# Designing a nanobody against a lipoyl-binding domain

The target is a bacterial lipoyl-binding domain-containing protein.

Target sequence: MAHVIVMPRLGQTMEVGEIVEWLKAEGDKVQKGELLMNVQTDKSTLEVESDFTGVLYKILATPEDGEIECFEPIGIIAEPGEVVDVEQVLAEFGKK

Starting nanobody, numbered sequentially along the chain like the target: EVQLVESGGGLVQAGGSLRLSCVASGITLGRSSQAWYRQPPGNERDWVATIFRDLGVYADSVKGRFTVSRDNAKNTLYLQMNSLEPEDTATYYCWDQAKQIWGQGTLVTVSS

Predicted starting complex, target first:
């Protein structure tokens, strides 16, 4: 099943983060606990681990996007070989 | 103070086009995702479209006719509505997902 990666809230007062870089590329296998990206907060740059095992199917946000609100979708992890309807996944996520 | 203000609604003939605007203040739209919803008279508010950065996703009833877009420099969300049908008659609302706020709405009436 596909999992939506969101901009994590890495501190109690954090409202936005900025993606410094992705440490994986689309198509890469990812294990839970593996480093996925670096995120700049108002206090520091932090390494963010994947919460899921799978394939980094889609990157939705990059360093060029600047500041991104916490919980905003930034990527999708899917099962190996899974074909994901990105628009449908995001439409269902946005209806929350 | 955070506000979303819709405009551009009005009366239009079936088959016509209309562009709605949603101007934001107190928030930066480019940091978040936004959506358009509509409430037909006497009915529940229905999802229309959502923009995730540069990707728009749409309800089946509006695919191919409506386009959501955003101008980050103007801090403004748009909904381009083409090939309008009487069933599109509703009050249209913009919504910011991160801040969970609604605009006040703009009425669109499509006459046959």
């Amino acid at each position: 099943m596909a999992h939506v990666i969101v901009m994590p809230r890495l501190g109690q007062t954090m409202e936005v983060g900025e993606i410094v870089e992705w440490l994986k590329a689309e198509g890469d296998k990812v294990q839970k606990g593996e480093l996925l990206m670096n995120v700049q907060t108002d206090k520091s740059t932090l390494e963010v681990e994947s919460d899921f095992t799978g394939v980094l199917y889609k990157i939705l946000a990059t360093p060029e996007d600047g500041e991104i609100e916490c919980f905003e979708p930034i990527g999708i992890i899917a099962e190996p070989g899974e074909v994901v309807d990105v628009e449908q996944v995001l439409a269902e996520f946005g209806k929350k | 103070e955070v506000q979303l203000v819709e405009s551009g609604g009005g009366l239009v003939q079936a088959g016509g086009s209309l562009r709605l605007s949603c101007v934001a203040s107190g928030i930066t739209l480019g940091r978040s995702s936004q959506a358009w919803y509509r409430q037909p008279p006497g009915n529940e508010r229905d999802w229309v479209a959502t923009i995730f950065r540069d990707l728009g996703v749409y309800a089946d009833s509006v695919k191919g006719r409506f386009t959501v877009s955003r101008d980050n420099a103007k801090n403004t969300l748009y909904l381009q509505m083409n090939s309008l049908e009487p069933e599109d008659t509703a009050t249209y609302y913009c919504w910011d997902q991160a801040k969970q706020i609604w605009g006040q709405g703009t009425l669109v009436t499509v006459s046959s």

All the structures and binding effects described here are computed, not measured.

1. The interaction between the target and the F52->V, L55->S mutant is predicted to suffer. In the binder's CDR2, F52 rests against target P73 and L90, while the smaller valine reaches only L90. Binder L55 grazes target V86, E87 and L90, and serine makes no lasting contact. Both mutations take nonpolar bulk away from a greasy patch, a plausible cost that cannot be divided between them. The starting design remains the running best.

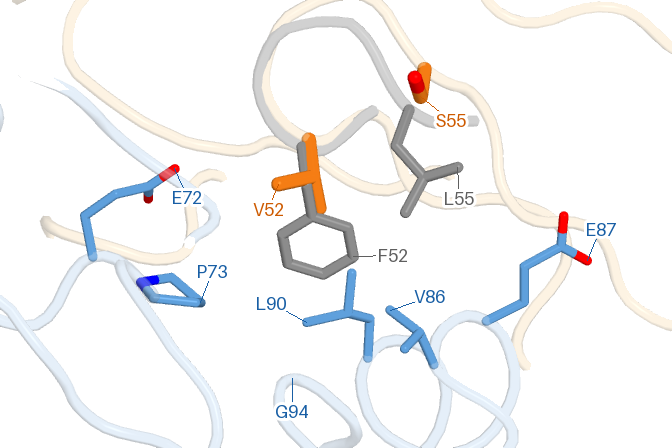
F52->V and L55->S near target P73, V86, E87 and L90, with old side chains in gray, new ones in orange and target residues in blue. Throughout, dashed lines are the polar contacts of just the one model drawn; the discussion ignores those that don't recur across predictions.

2. R31->H leaves the binder's modelled hold on the target looser than that of the running best. R31, in CDR1, lies against target E67 and forms a salt bridge with it, while its backbone hydrogen-bonds to the backbone of target E69. Histidine keeps the packing and the backbone bond but loses the salt bridge. Being shorter and mostly uncharged, it is probably a poorer partner for this acidic loop.

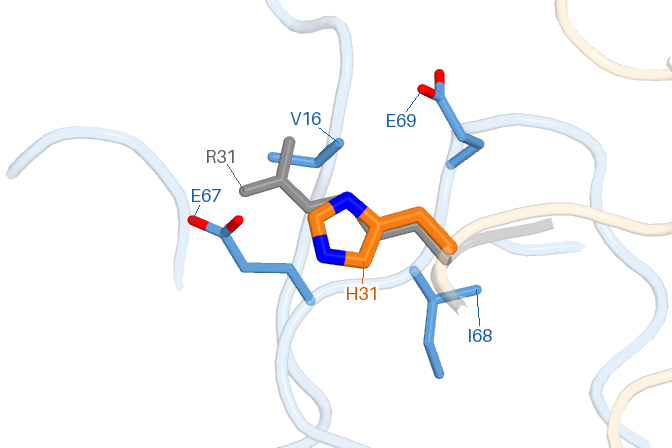
R31->H beside target E67, I68 and E69.

3. With R31->Q and L55->F installed, the nanobody is expected to be an inferior binder. Glutamine preserves the packing and the backbone bond, but offers target E67 a neutral hydrogen bond in place of the salt bridge. Phenylalanine at binder position 55 settles against target L90. The missing charge would fit the histidine result, though the new ring could also be at fault.

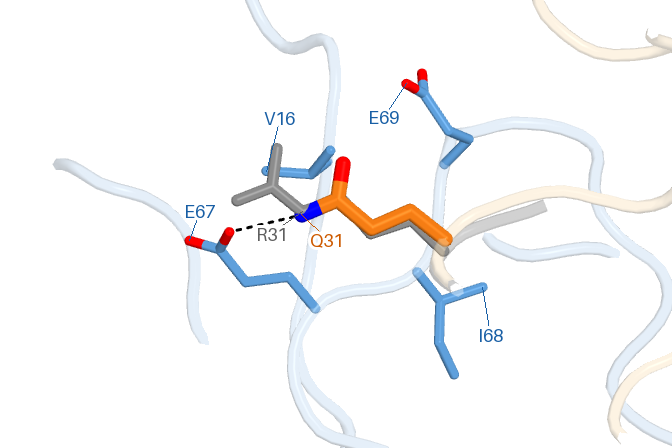
R31->Q beside target E67, I68 and E69.

4. The S32->T mutant is classed as affinity-reducing in the prediction. Binder S32, in CDR1, only brushes target E69 and E72, whereas threonine packs against E69 and hydrogen-bonds to E72. Meanwhile, binder R53 gives up its salt bridge with target D65 and bonds to the backbone of target P73. The extra methyl group may shift the binder enough to cost more than it gains locally.

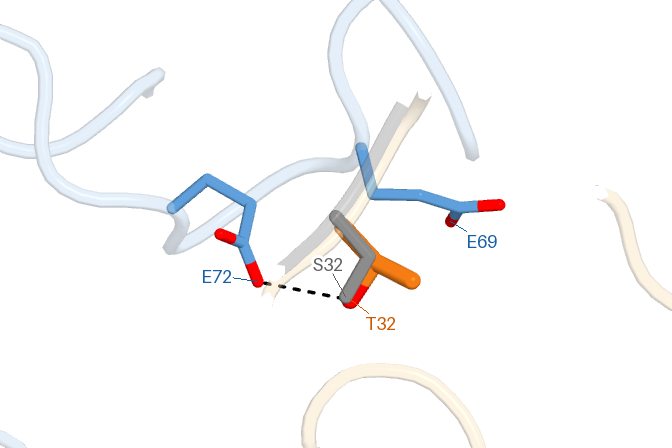
S32->T with target E69 and E72.

5. K99->R has essentially no effect on predicted binding. In the binder's CDR3, K99 forms a salt bridge with target E15. Arginine keeps that pairing and also reaches target E69, and binder Q97 comes to rest on target F93. The added contacts bring no clear benefit, which suggests that either positive side chain serves here. The running best keeps its lysine.

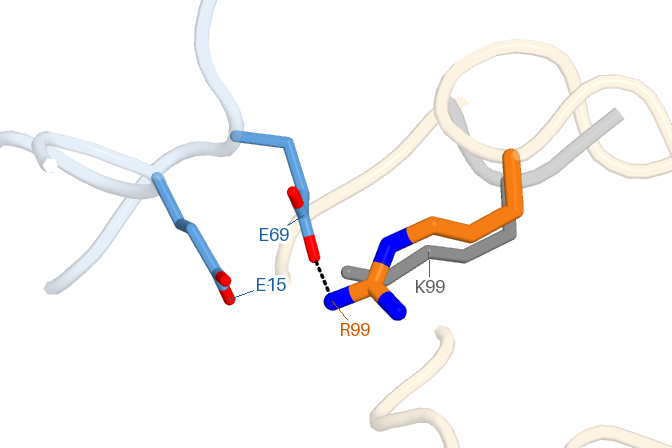
K99->R with target E15 and E69.

6. The interaction between the target and the R31->E, L55->V mutant suffers badly in the prediction. No reliable bound arrangement emerges, so the new contacts are unknown. Glutamate would put a negative charge where binder R31 paired with target E67, with target E69 close by. Repulsion is a likely explanation, although the smaller side chain at binder position 55 may contribute.

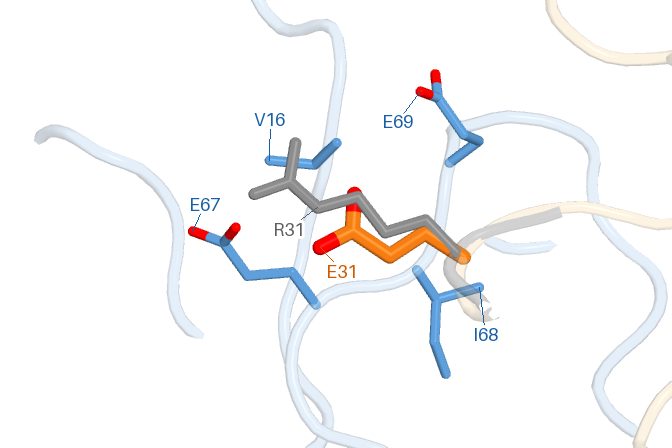
R31->E, with the mutant laid onto the earlier design's pose, near target E67 and E69.

7. R31->Q with A98->D leaves the predicted hold far looser than that of the running best, and the binder's placement is uncertain. In the running best, A98 of CDR3 sits against target E69, so aspartate would bring acid up to acid just as position 31 loses its positive charge. R31->Q did less harm when paired with L55->F, which points to the aspartate without isolating it.

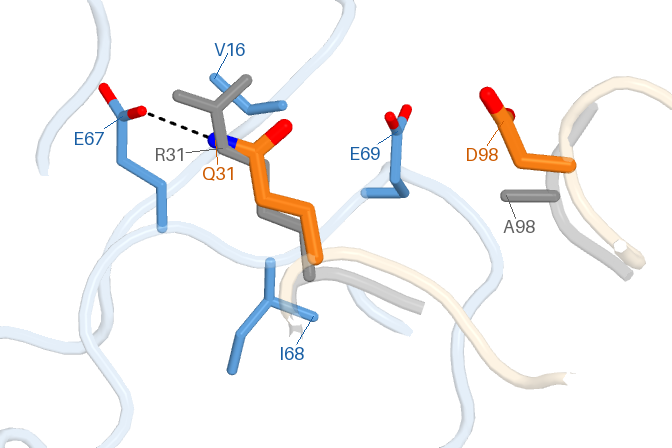
R31->Q and A98->D near target E67, I68 and E69.

8. With R31->K and S33->D installed, the nanobody is predicted to be a far inferior binder, with no trustworthy model of the complex. Binder S33, in CDR1, normally hydrogen-bonds to target E72 through its backbone and its hydroxyl. Aspartate would replace that hydroxyl donor with a charge that repels glutamate. Since lysine stays positive, the aspartate is the likelier problem, but this pair cannot show whether lysine substitutes for arginine.

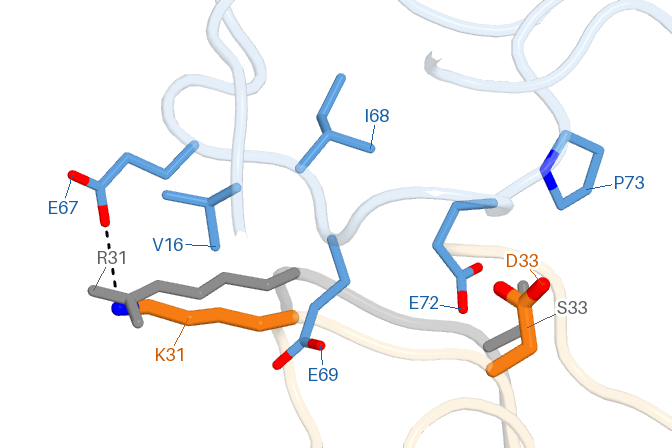
R31->K and S33->D near target E67, E69, E72 and P73.

9. The L55->I mutant is classed as affinity-enhancing in the prediction. Where leucine only skims the target helix, isoleucine packs against target L90, and binder F52 extends its contacts to target F93. Binder W47 loses touch with target A91 and K95, and binder R53 stops packing on target D65 but keeps the salt bridge. The two side chains are the same size, so the gain probably comes from shape, with branching near the backbone giving a better fit. This mutant becomes the running best.

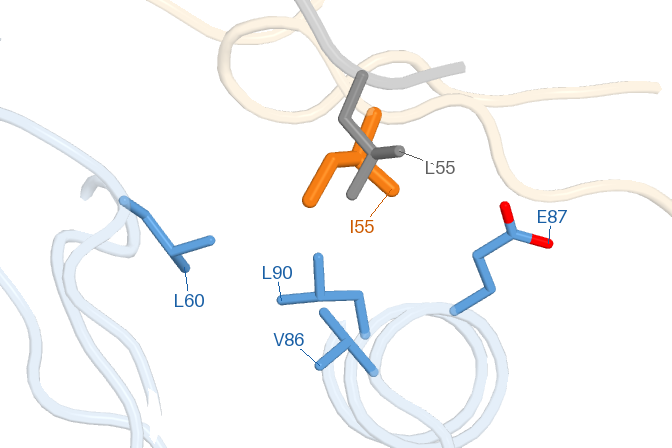
L55->I with target L60, V86, E87 and L90.

10. F52->I with Q97->R improves predicted binding. Isoleucine still touches target P73 and L90 but no longer reaches F93. In CDR3, binder Q97 has no persistent contact, whereas arginine forms a salt bridge with target E72, hydrogen-bonds to the backbone of target F71 and lies against target F93. Binder framework residues Y37, W47 and T50 also engage the target's C-terminal end. Arginine's long stem and charged tip seem the likelier source of the gain, though neither mutation is tested alone. Both enter the running best.

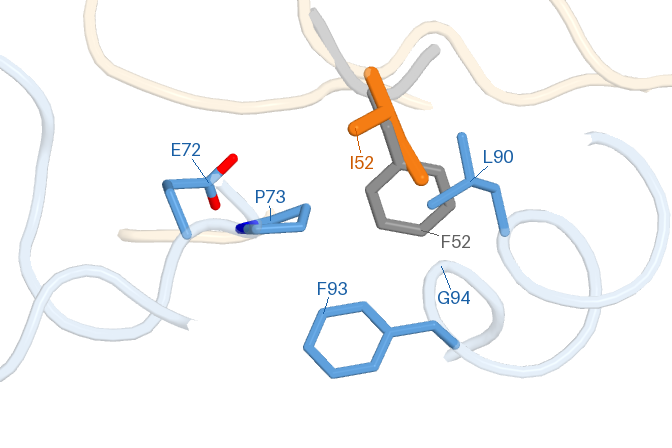
F52->I with target P73, L90 and F93.

11. The interaction between the target and the S33->G, R53->E mutant is expected to suffer severely, and the complex cannot be modelled with confidence. Glycine removes the binder hydroxyl that bonds to target E72. In CDR2, binder R53 leans on target L60 and pairs with target D65, so glutamate would turn an attraction into a repulsion. Either change could account for the result.

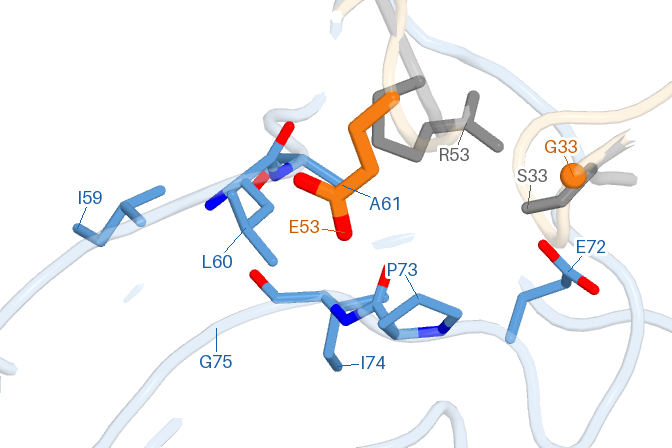
R53->E and S33->G, with the mutant laid onto the earlier design's pose, near target L60, A61, E72 and P73.

12. R31->P with I52->L leaves the modelled hold much looser than that of the running best. Proline packs along target E67, I68 and E69 and keeps the backbone bond to E69, but cannot form a salt bridge. Leucine touches target P73 and L90, as isoleucine does. Binder R53 also loses its contact with target L60 and its salt bridge with D65. The lost charge pairs are a plausible cause, though the two mutations cannot be judged separately.

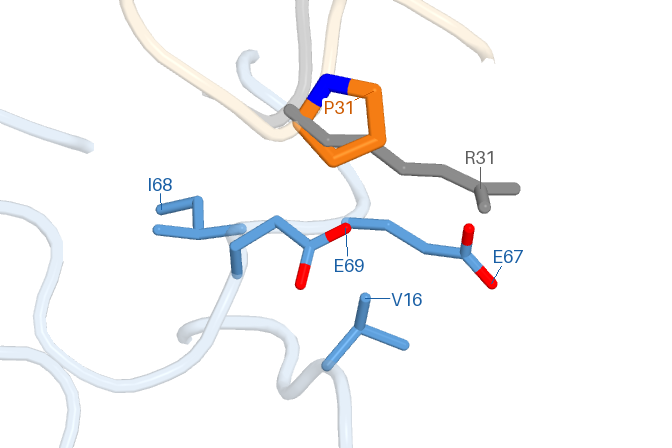
R31->P beside target E67, I68 and E69.

13. With I52->F and D54->T installed, the nanobody is predicted to be a superior binder. The restored ring reaches target F93 again, along with P73 and L90, while the framework contacts of binder Y37, W47 and T50 fall away. Neither aspartate nor threonine at position 54 in CDR2 touches the target consistently. Fuller packing may help, and so may shedding a negative charge near an acidic surface, but the credit cannot be assigned. Both mutations are carried into the running best.

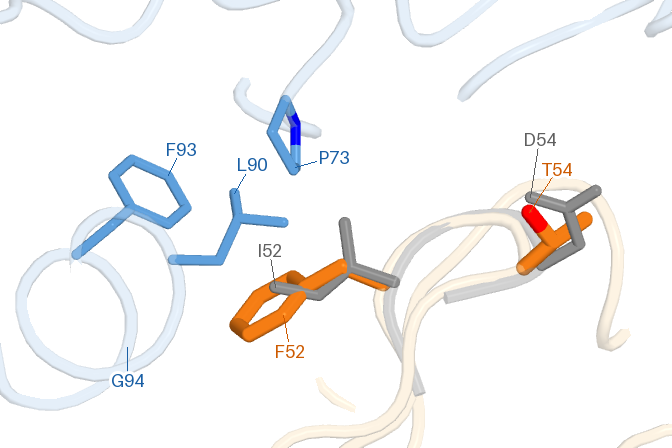
I52->F and D54->T near target P73, L90, F93 and G94.

14. The S33->L mutant is classed as strongly affinity-reducing in the prediction. Leucine packs on target P73 and F93, but the hydrogen bonds from this position to target E72 disappear. Binder F52 loses target F93, and binder K99 loses the salt bridge to target E69 that it makes in the running best. New nonpolar contact seems a poor exchange for serine's polar bonds, and the extra bulk may crowd F52.

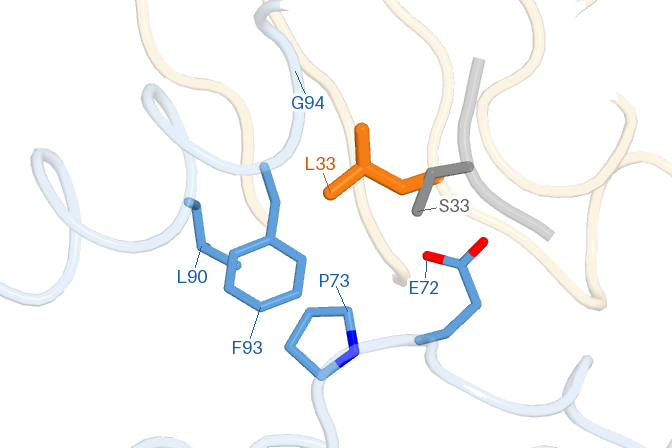
S33->L with target E72, P73, L90 and F93.

15. S32->A with G56->R greatly weakens predicted binding. Alanine sits more closely against target E69 and E72 than serine does, while arginine in CDR2, like the glycine it replaces, hardly meets target E87. Binder F52 loses target F93 and binder R53 loses target L60 and D65, even as framework contacts return. The local contacts do not explain so large a drop. A shift in the binder's seating may, perhaps because replacing glycine restricts the loop.

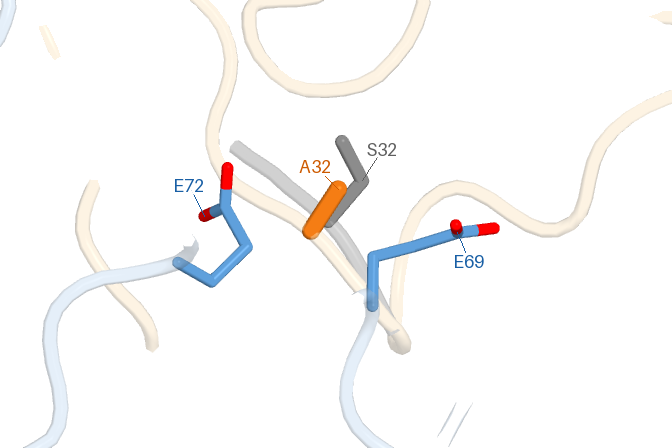
S32->A with target E69 and E72.

16. The interaction between the target and the V57->L, A98->R mutant suffers heavily in the prediction. Binder V57, in CDR2, packs on target E87 and A91, and leucine adds L90. Arginine keeps alanine's contact with target E69 and adds a salt bridge to it. However, binder K99 loses its salt bridges with target E15 and E69, and binder R97 loses its bond to the backbone of target F71. The new arginine may compete with its CDR3 neighbours, though the larger leucine could also disturb the fit.

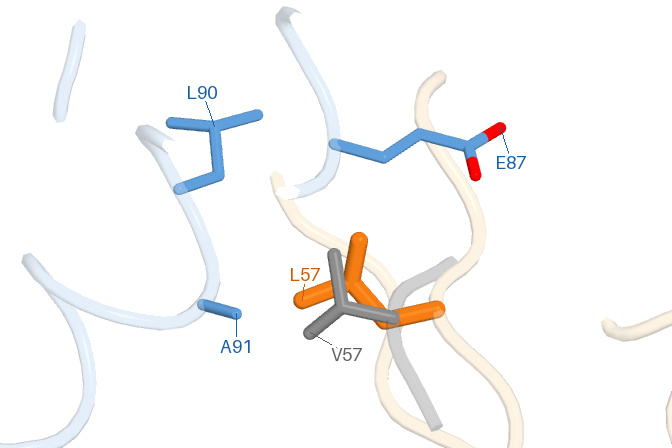
V57->L with target E87, L90 and A91.

17. S33->A leaves the predicted hold far looser than that of the running best. Alanine retains the backbone hydrogen bond to target E72 but loses the one made by serine's side chain. Binder F52 also slips off target F93, and binder R53 off target L60. Only a hydroxyl has been removed, so crowding is an unlikely cause. Together with the leucine result, this suggests that the hydroxyl's bond to E72 helps seat the whole binder.

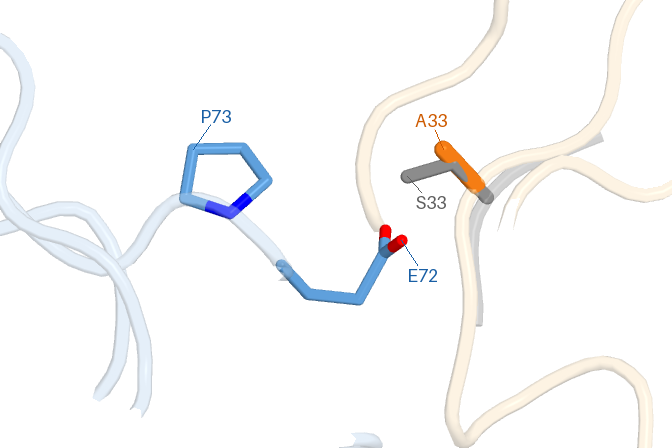
S33->A with target E72 and P73.

18. With R53->Y installed, the nanobody is expected to be an inferior binder. Tyrosine spreads across target L60, A61 and D65 and hydrogen-bonds to the backbone of target P73, but the salt bridge with D65 is gone. Broader packing apparently does not make up for the charge, and the running best keeps its arginine.

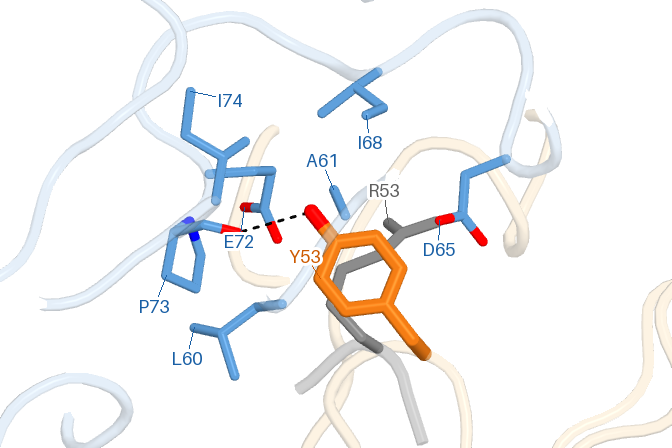
R53->Y with target L60, A61, D65 and P73.

The best design overall is mutant 13, which is predicted to bind far better than the start and has a confidently modelled interface. It carries D54->T, L55->I and Q97->R, with position 52 back at its original phenylalanine.

Final sequence: EVQLVESGGGLVQAGGSLRLSCVASGITLGRSSQAWYRQPPGNERDWVATIFRTIGVYADSVKGRFTVSRDNAKNTLYLQMNSLEPEDTATYYCWDRAKQIWGQGTLVTVSS

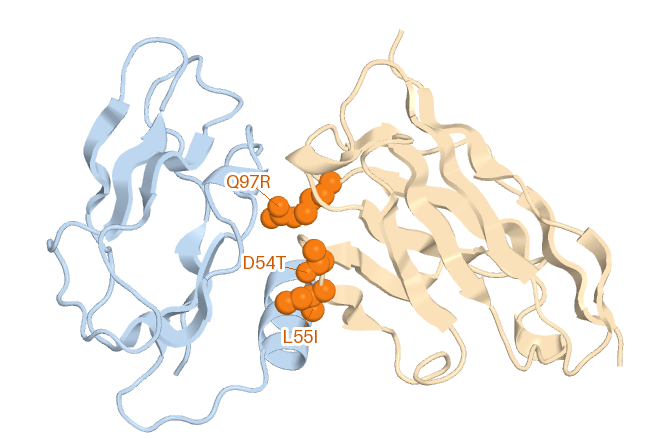
The whole final complex, with the target in pale blue, the binder in pale orange and the side chains that differ from the start as orange spheres.

For this target, the predictions favor a binder that meets the acidic residues with well-placed positive charges and hydrogen-bond donors. Binder R31 pairs with target E67, and binder R53 with target D65. Target E72 takes the hydroxyl of binder S33, whose removal alone is very costly, and the charge of binder R97, which arrived alongside another mutation. At binder position 99, lysine and arginine appear equally suited to target E15.

The predictions also favor closely fitted nonpolar side chains against target P73 and the helix bearing L90, A91 and F93: phenylalanine at binder position 52, isoleucine at 55 and valine at 57. Isoleucine at 52 also works in combination with R97. Binder S32 and A98 are best left as they are on this evidence, and framework contacts come and go without tracking the outcome.

The changes to avoid are those that lose the hydroxyl at binder position 33 or the arginines at 31 and 53, or that add acids facing the target's own. Every mutant with a new acid at binder position 31, 33, 53 or 98 is predicted to fare far worse, though each carries a second mutation. Extra contact is not enough in itself, since the predictions repeatedly disfavor mutants that gain packing while losing an existing salt bridge or hydrogen bond.